# Tuning a nanobody against a bacterial UPF0102 protein

The target is the bacterial UPF0102 protein A2W70_00760.

Target sequence: MTKVTLGKYGEDLACRYLQKQGYKILERNFRIRGGEIDIVAIDGQTLVYVEVKARTSYQFGLPEESITPFKIKFLQRAAKFYRNNRRNLPELERIDVVAVDLIDSQNPQFRLIKNAAF

Starting nanobody, numbered sequentially along the chain: QVQLVESGGGLVQAGGSLRLSCAASGRTYSIKKMGWFRQAPGKEREFVAVVLVSGDPKDYAHSVKGRFTISRDNAKNTVYLQMNSLKPEDTAVYYCAVSTGSTFSFDDRYWGQGTQVTVSS

Computed backbone of the complex, before any changes:
């Protein structure tokens, strides 16, 4: 599986997983200059920006669930732009992480970290 | 520039109630949201509840919906967590958190030192 194919496949799985968790998916792969959001969704009364992390090996242990300060700034920029061009979005917002473990590609494992960057 | 002090933790029997308080001081005029997190031994810190200062919208972790209520007193710069129908799995150190800047900036977040809640069966 190529790196591009792995990223796309992981995101597809994350979307389906989030829908099963009750999220309403609004948009995927929202991009601006200097910012990107993998999945934009609603969970209850909260607008959620989702970072998807996928891997196929345990070279350095389990997938890292935290979000770096650099990634936060990257997401923040995109999130601000996303809101500026849309109406009727929830006032509450947060960042979630979906870790997708594809070491066994026929049995993906998911971890959802809500409010990963409060 | 914001200091947070939690109080109200303690030991309580399952089914009981506790009310946590978190008093904010310093540059409190810049606070935009307030919330609670918790951390049980050997587990990662997890989200419990949040409220925005503007408009007072609230959200809760699934595990506490219907049992916990977040509220705040603007005059005292204080956020509360009313915890009802407590269960042993609610045992954790509870942390107050506030944000003064953009929703996602680490540098704009302030945390208290925590208050222990222990729920016995």
């Amino acid at each position: 599986m190529t790196k591009v194919t792995l990223g796309k496949y992981g995101e597809d799985l994350a979307c389906r997983y989030l829908q099963k968790q009750g999220y309403k998916i609004l948009e995927r792969n929202f991009r601006i200059r200097g910012g990107e959001i993998d999945i934009v969704a609603i969970d209850g009364q909260t607008l959620v920006y989702v970072e998807v992390k996928a891997r196929t090996s345990y070279q350095f242990g389990l997938p890292e669930e935290s979000i770096t300060p650099f990634k936060i700034k990257f997401l923040q920029r995109a999130a601000k732009f996303y809101r500026n061009n849309r109406r009727n979005l929830p006032e509450l917002e947060r960042i979630d992480v979906v870790a997708v473990d594809l070491i066994d590609s026929q049995n993906p494992q998911f971890r959802l970290i809500k409010n990963a960057a409060f | 520039q914001v200091q947070l002090v939690e109080s109200g933790g303690g030991l309580v029997q399952a089914g009981g109630s506790l009310r946590l308080s978190c008093a904010a001081s310093g540059r409190t005029y810049s606070i935009k949201k307030m919330g609670w997190f918790r951390q049980a031994p050997g587990k990662e810190r997890e989200f419990v509840a949040v409220v925005l200062v503007s408009g007072d919208p609230k959200d809760y972790a699934h595990s506490v919906k219907g049992r916990f209520t977040i509220s705040r007193d603007n005059a005292k710069n204080t956020v509360y967590l009313q915890m009802n129908s407590l269960k042993p799995e609610d045992t954790a150190v509870y942390y107050c958190a506030v944000s003064t800047g953009s929703t996602f900036s680490f540098d704009d977040r302030y945390w208290g030192q925590g208050t222990q809640v222990t729920v016995s069966s």

All structures and binding effects described here are computed predictions, not laboratory findings.

## Polar contacts and the CDR3 loop

The first mutant is D59T+S102Y. In the starting binder, Asp59 of CDR2 forms a salt bridge with target Arg94 and a hydrogen bond with target Thr46, while Ser102 of CDR3 hydrogen-bonds to target Gln76. The mutant is expected to be a much weaker binder, and it has no reliable predicted pose. Threonine cannot replace the negative charge, and tyrosine may be too large for the serine's place, so either change could be responsible. The starting design remains the baseline, the design against which the next mutant is built and judged.

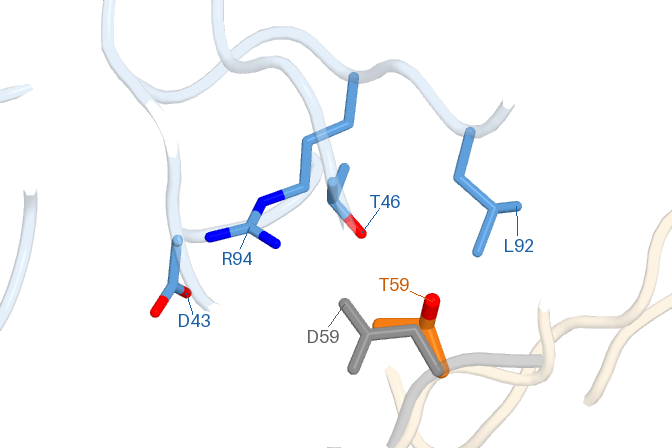
D59T near target Asp43, Thr46, Leu92 and Arg94, overlaid on the baseline pose, with the old side chain gray, the new one orange and target residues blue. Each close-up shows one of several predicted models, with close polar atoms joined by dashes; some don't hold up in repeat predictions, and the text doesn't count them.

F106G+R109S trims two large CDR3 side chains. Binder Phe106 rests against target Ile72 and Ala117. Binder Arg109 lies against Phe118, the target's last residue, and hydrogen-bonds to its backbone. A much weaker binder is expected, with no clear placement on the target. Lost contact surface is a likely cause, and glycine may also loosen the loop.

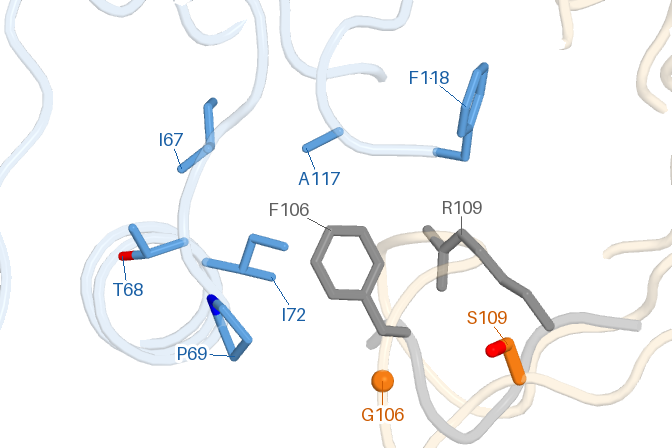
F106G+R109S with target Pro69, Ile72, Ala117 and Phe118.

In S99R+T103I, binder Ser99 starts with no lasting target contact, whereas Thr103 touches and hydrogen-bonds to target Glu93. This mutant is expected to bind about as well as the baseline and is not kept. The new Arg99 meets target Phe118 and bonds to the backbone of Ala117 and Phe118, and Ile103 spreads over target Tyr49, Glu93, Arg94 and Ile95. However, the hydrogen bonds from binder positions 103 and 109 disappear, so gains and losses may cancel.

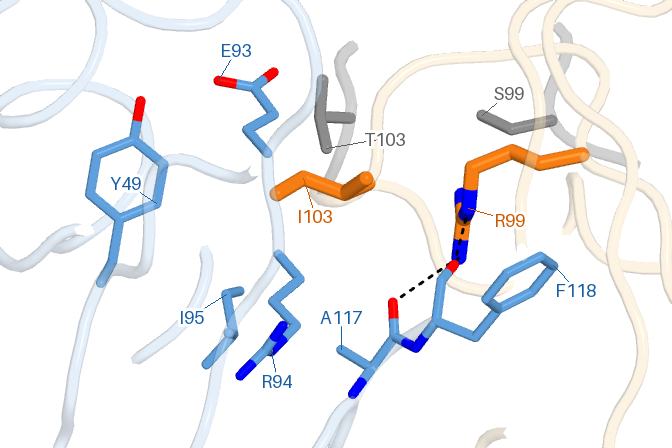
S99R+T103I with target Tyr49, Glu93, Arg94, Ile95, Ala117 and Phe118.

T103I+R109S replaces the binder threonine that bonds to target Glu93 and the arginine that holds target Phe118. The result is expected to be a weaker binder, and its pose is uncertain. One reading is that the binder needs a long, basic side chain near the target's terminus, which this mutant has at neither 99 nor 109. A cost from Ile103 cannot be excluded.

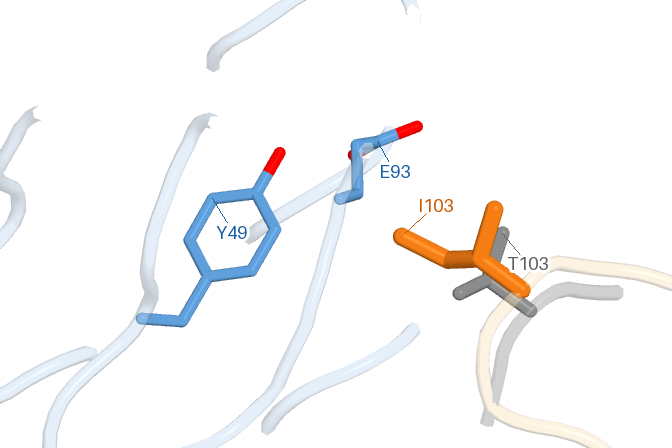
T103I beside target Tyr49 and Glu93.

## The surface facing target Leu92, Arg94 and Phe118

G35N+S54T alters two marginal contacts: Gly35 in CDR1 grazes target Phe118, and Ser54 in CDR2 just reaches target Glu91. Predicted binding is essentially unchanged, and the baseline stays. Neither new side chain holds a contact. The pose shifts so that binder Arg45 and Trp111 meet target Phe118 in place of binder Lys33 and Ala97, apparently an even trade.

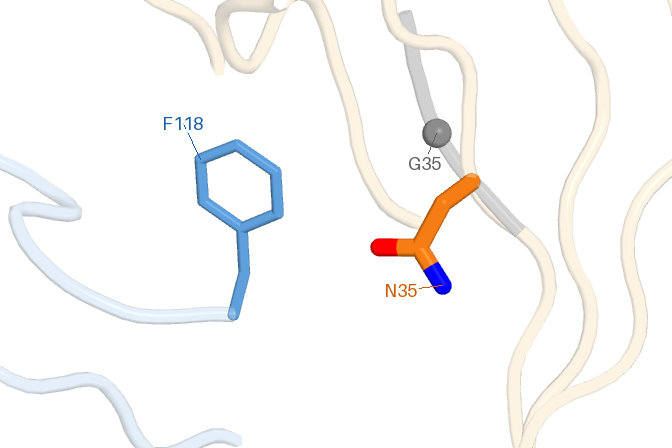
G35N near target Phe118.

V50L+V98I enlarges two binder valines by a carbon each. Val50 sits against target Leu92 and Phe118, and Val98 only brushes the latter. This mutant is expected to be a much weaker binder. No dependable pose emerges, but crowding is plausible: where surfaces already fit closely, even a conservative enlargement can push them apart.

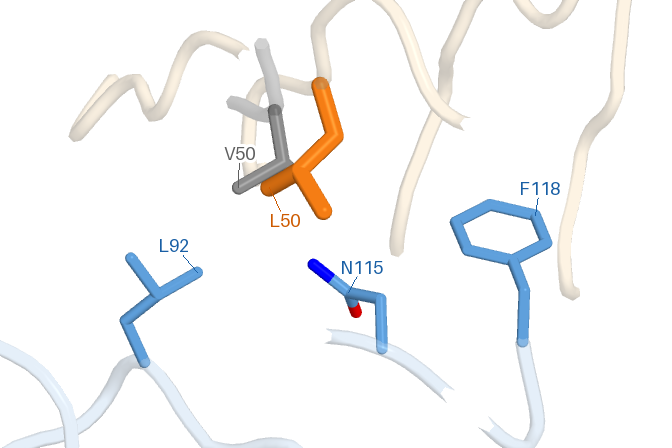
V50L with target Leu92, Asn115 and Phe118.

D59E+F106V lengthens the binder aspartate paired with target Thr46 and Arg94, and shrinks the phenylalanine lying on target Ile72 and Ala117. The expectation is a far weaker binder, with no well-defined complex. Glutamate keeps the charge but may misplace it, while valine lacks the ring's reach. The two effects cannot be separated.

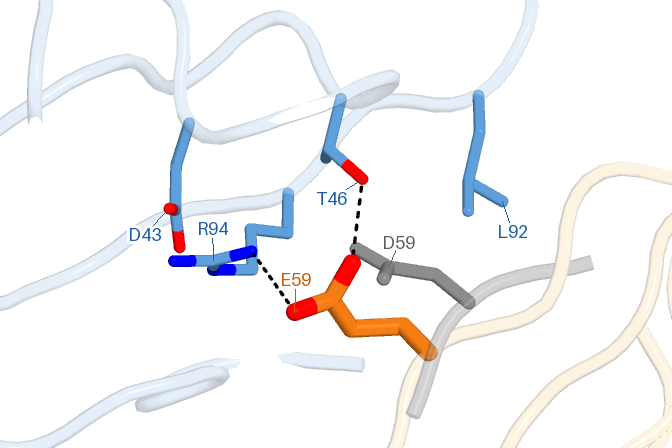
D59E with target Asp43, Thr46, Leu92 and Arg94.

S54N+P57M stays within CDR2, where Ser54 skims target Glu91 and Pro57 leans on target Leu92. It is expected to be a weaker binder, and its placement is unresolved. Methionine is also nonpolar, but it does not restrain the backbone as proline does, so the loop may lose a useful shape. Asn54 could contribute too.

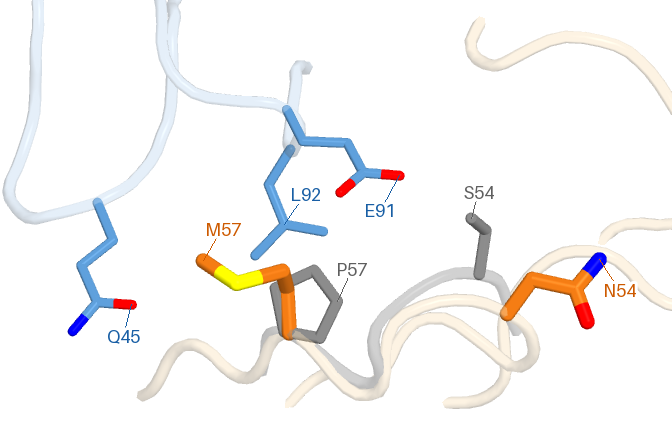
S54N+P57M with target Gln45, Glu91 and Leu92.

L52Y+S102Y puts tyrosine in place of binder Leu52, which contacts target Glu91 and Leu92, and of binder Ser102, the partner of target Gln76. A much weaker binder is predicted, without a trustworthy pose. Both mutants containing Tyr102 fare badly, which suggests that bulk is unwelcome there, although each carries a second change that could explain the loss.

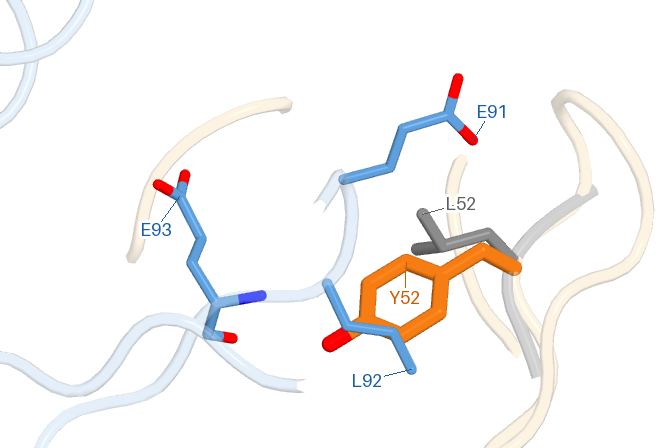
L52Y overlaid on the baseline pose, with target Glu91, Leu92 and Glu93.

## CDR3 and CDR1, from the target's helix to its terminus

T103I+F104T+D107Y reworks the middle of CDR3. Binder Thr103 bonds to target Glu93, and binder Phe104 lies among target Tyr49, Gln76, Glu93, Arg94 and Ile95. Binder Asp107 has no regular partner. Together, the changes are expected to give a weaker binder. Ile103 and Thr104 both rest only on target Glu93, while Tyr107 lies against target Lys73 and bonds to the backbone of target Pro69. In this combination, the new contacts seem not to make up for those of the missing ring.

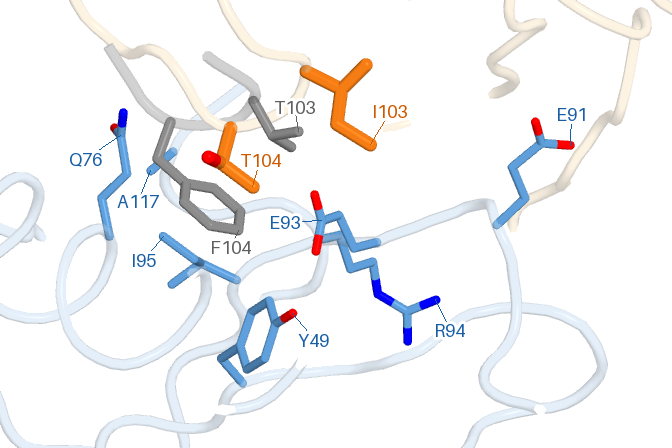
T103I+F104T with target Tyr49, Gln76, Glu93, Arg94 and Ile95.

K33I+S99R changes Lys33 of CDR1, which touches target Phe118, and the unengaged Ser99 of CDR3. This mutant is expected to be a much stronger binder and becomes the baseline. Ile33 and Arg99 both press against target Phe118, and Arg99 hydrogen-bonds to the backbone of target Ala117. Elsewhere, binder Phe47, Thr103 and Phe104 gain contact with target Lys114, Ile95 and Leu75 respectively, though some other CDR3 contacts lapse.

Isoleucine probably suits the target's phenyl ring because it offers a nonpolar surface with no charge to bury. Arginine can pack with its long stem while bonding with its tip. S99R brings no predicted gain alongside T103I, so the benefit may depend on Ile33, on keeping Thr103, or on the combination.

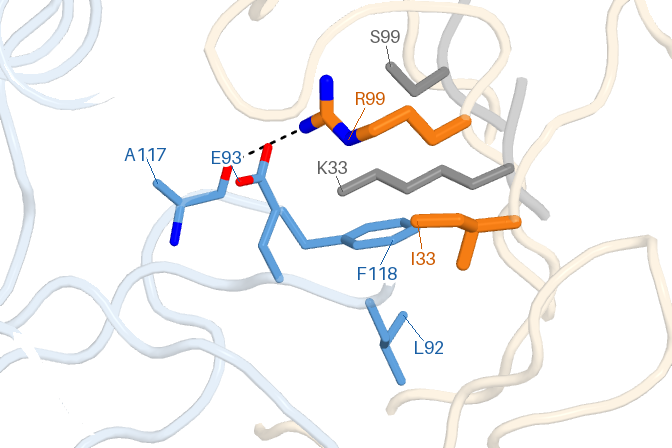
K33I+S99R with target Leu92, Glu93, Ala117 and Phe118.

Next comes I33G+S102L+F104D. In the new baseline, binder Ile33 contacts target Phe118 and binder Ser102 only grazes target Gln76. Binder Phe104 nestles among target Tyr49, Ile72, Leu75, Gln76, Ala79 and Ile95. The mutant is expected to be a far weaker binder, and no convincing pose is found. Glycine removes the packing at 33, and aspartate would bring a charge into a mostly nonpolar patch. Both are plausible costs, as is the added bulk at 102.

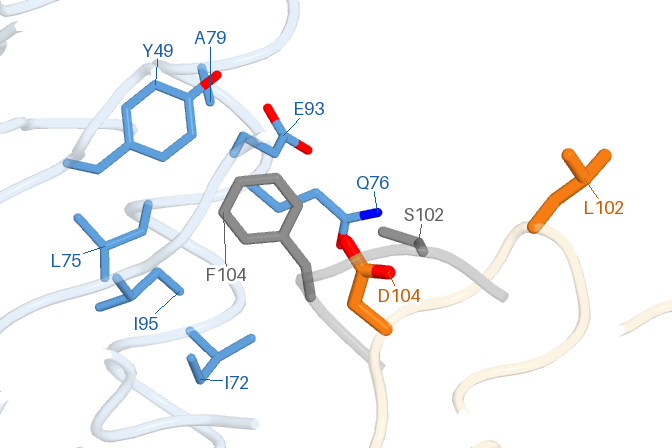
S102L+F104D overlaid on the baseline pose, with target Tyr49, Ile72, Leu75, Gln76, Ala79 and Ile95.

Y29S+K58T+F104T replaces that same binder phenylalanine, along with Tyr29, which has no persistent target contact, and Lys58, which brushes target Leu92. A stronger binder is expected, and all three changes join the baseline. Ser29 remains unengaged and Thr58 marginal. Thr104 now sits against target Ala79, Lys80 and Glu93, bonding to Glu93 through both backbone and side chain. Binder Phe106 gains target Tyr49, binder Ile33 gains target Leu92, and binder Arg99 moves its hydrogen bond from the backbone of target Ala117 to that of Glu93.

CDR3 appears to rearrange so that Phe106 takes over part of the patch that Phe104 vacates. F104T also occurs in T103I+F104T+D107Y, a predicted weaker binder, so its value probably depends on the surrounding residues. Indirect effects of Ser29 and Thr58 remain possible.

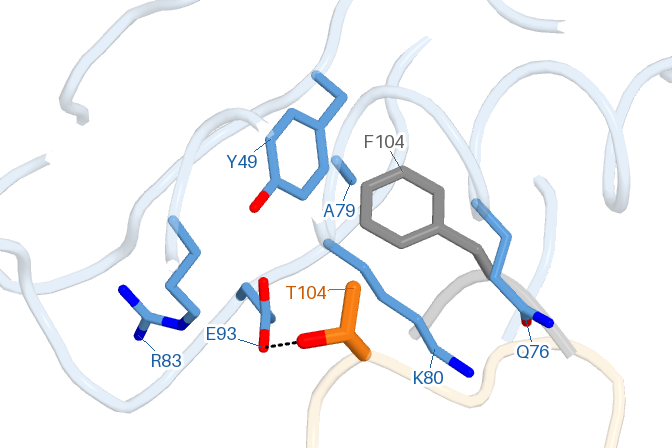
F104T in an overlay of the two binders, with target Tyr49, Gln76, Ala79, Lys80, Arg83 and Glu93.

F106Y+R109K makes two conservative changes. Binder Phe106 now covers target Tyr49, Glu93, Arg94 and Ile95, with its backbone bonded to target Gln76, and binder Arg109 bonds to the backbone of target Phe118. The mutant is expected to be a comparable binder and is not adopted. Tyr106 keeps target Ile95 and Gln76, reaches Ile72 and adds a hydrogen bond to Glu93, while binder Arg99 loses its own bond to that residue. Lys109 preserves the link to target Phe118. Keeping an aromatic ring and a positive charge seems sufficient here.

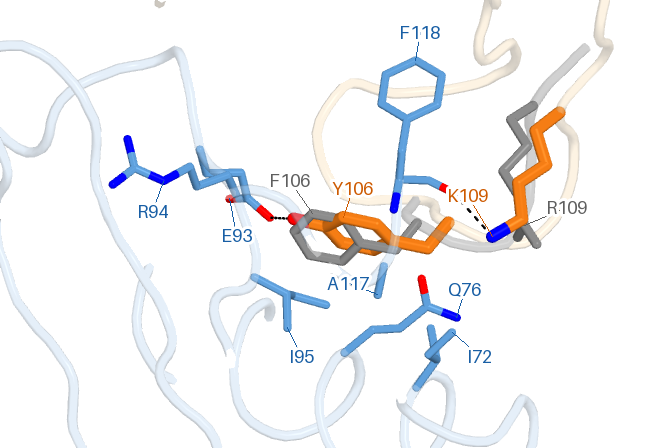
F106Y+R109K with target Ile72, Gln76, Glu93, Ile95 and Phe118.

## Contacts around target Glu91 to Ile95

V50Q+L52Q makes two CDR2 side chains polar. Binder Val50 contacts target Leu92 and Phe118, and binder Leu52 contacts target Glu91 and Leu92. The pair is expected to make a much weaker binder, with no settled pose. Glutamine's amide would probably give up water without finding good partners on the nonpolar side chains of target Leu92 and Phe118.

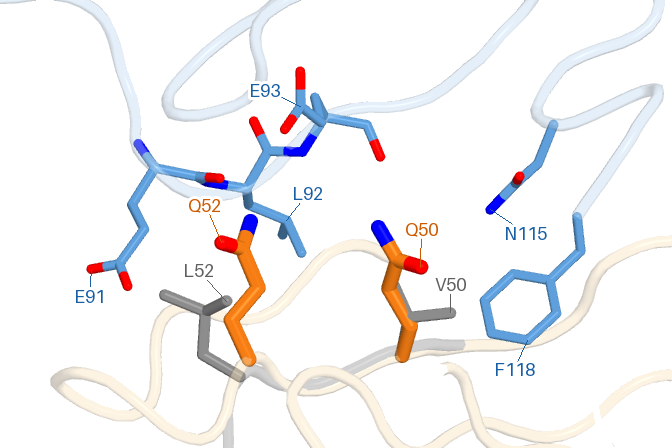
V50Q+L52Q overlaid on the baseline pose, with target Glu91, Leu92, Glu93, Asn115 and Phe118.

In T58V+D59G+S105T, two of the old binder residues make only glancing contact: Thr58 with target Leu92, and Ser105 with target Gln76 and Lys80. Binder Asp59 still bonds to target Thr46 and Arg94, though it lies near the like charge of target Asp43. A far weaker binder is expected, and it cannot be placed reliably. Every mutant that replaces Asp59 fares badly, suggesting that its bonds outweigh any repulsion, but none changes it alone.

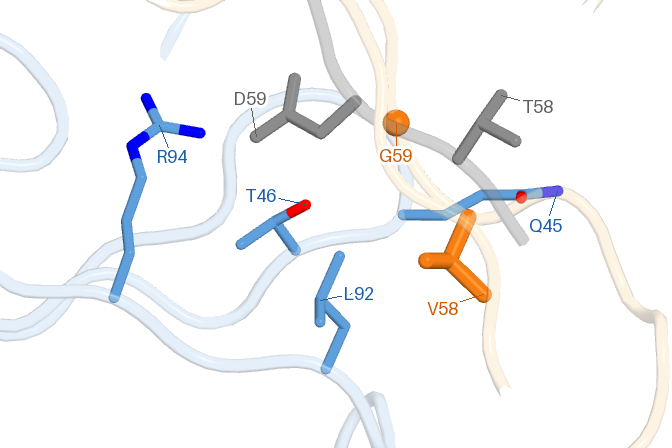
T58V+D59G with target Gln45, Thr46, Leu92 and Arg94.

S105E+F106G changes binder Ser105, at the fringe of target Gln76 and Lys80, and removes the ring that spans target Tyr49 and Glu93 to Ile95. This mutant is expected to be a much weaker binder. Glu105 and Gly106 merely skim target Gln76, and the glutamate forms no salt bridge with target Lys80. Binder Ser102 and Thr103 find new hydrogen bonds, while Ile33, Pro57 and Arg99 lose contacts. The added polar bonds apparently cannot substitute for aromatic packing.

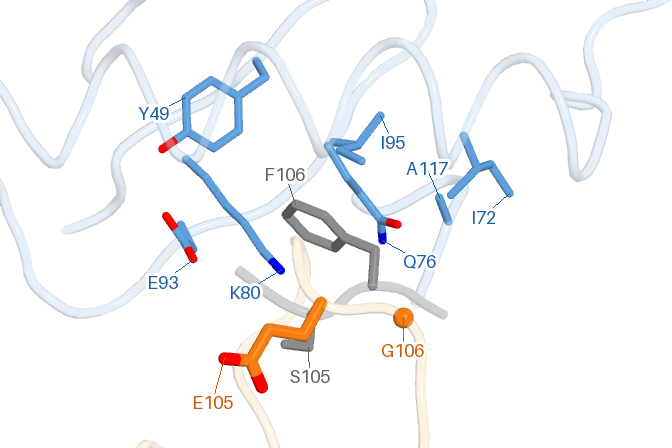
S105E+F106G with target Tyr49, Gln76, Lys80, Glu93 and Ile95.

R99N+S105P replaces binder Arg99, which links target Phe118 with the backbone of target Glu93, and binder Ser105, lightly touching target Gln76 and Lys80. The prediction is a much weaker binder whose pose is unclear. Asparagine is probably too short to span the arginine's partners, and proline may distort the backbone between binder Thr104 and Phe106.

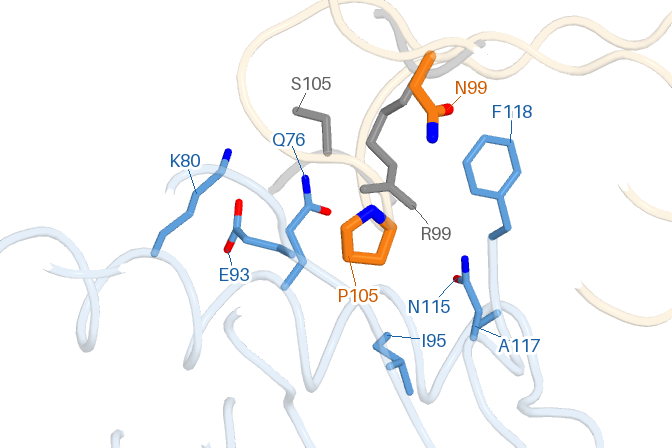
R99N+S105P with target Gln76, Lys80, Glu93, Ala117 and Phe118.

## The whole interface

The best design overall carries Y29S+K33I+K58T+S99R+F104T. It is expected to be a much stronger binder than the starting nanobody, and its interface is modelled with confidence.

Final sequence: QVQLVESGGGLVQAGGSLRLSCAASGRTSSIKIMGWFRQAPGKEREFVAVVLVSGDPTDYAHSVKGRFTISRDNAKNTVYLQMNSLKPEDTAVYYCAVRTGSTTSFDDRYWGQGTQVTVSS

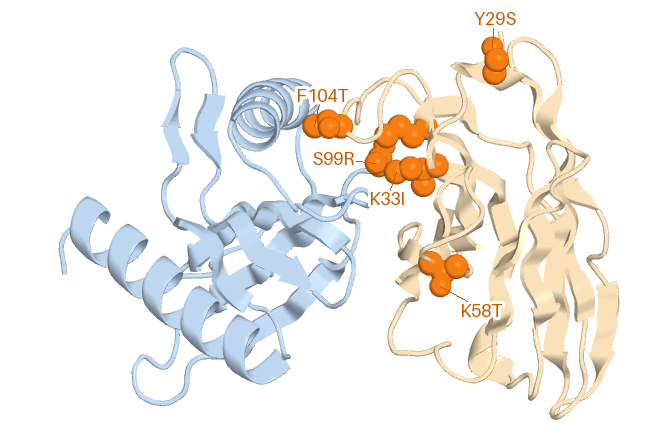
The final complex, with the target pale blue, the binder pale orange and the side chains that differ from the start as orange spheres.

The predictions favor a close-fitting nonpolar surface over target Leu92 and Phe118. Binder Ile33, Val50 and Leu52 supply it, with Phe37, Pro57, Ala97 and Trp111 around them. Long, basic side chains suit the same region: arginine at binder position 99, and arginine or lysine at 109, can lie against Phe118 while bonding to the target's backbone.

They also favor aspartate at binder position 59 for target Thr46 and Arg94, and a CDR3 aromatic ring near target Tyr49 and Ile95. In the final arrangement that ring is Phe106, with tyrosine tolerated. Binder Thr103 and Thr104 offer hydrogen bonds to target Glu93, and binder Asp107 engages target Lys73 and Gln76.

Because the changes come in groups, advice on single positions is an inference. With that limit, the predictions argue against larger or polar side chains at binder positions 50 and 52, replacing Pro57 or Asp59, bulk at 102, a negative charge at 104, and cutting back the side chains at 33, 99, 106 or 109 to small ones.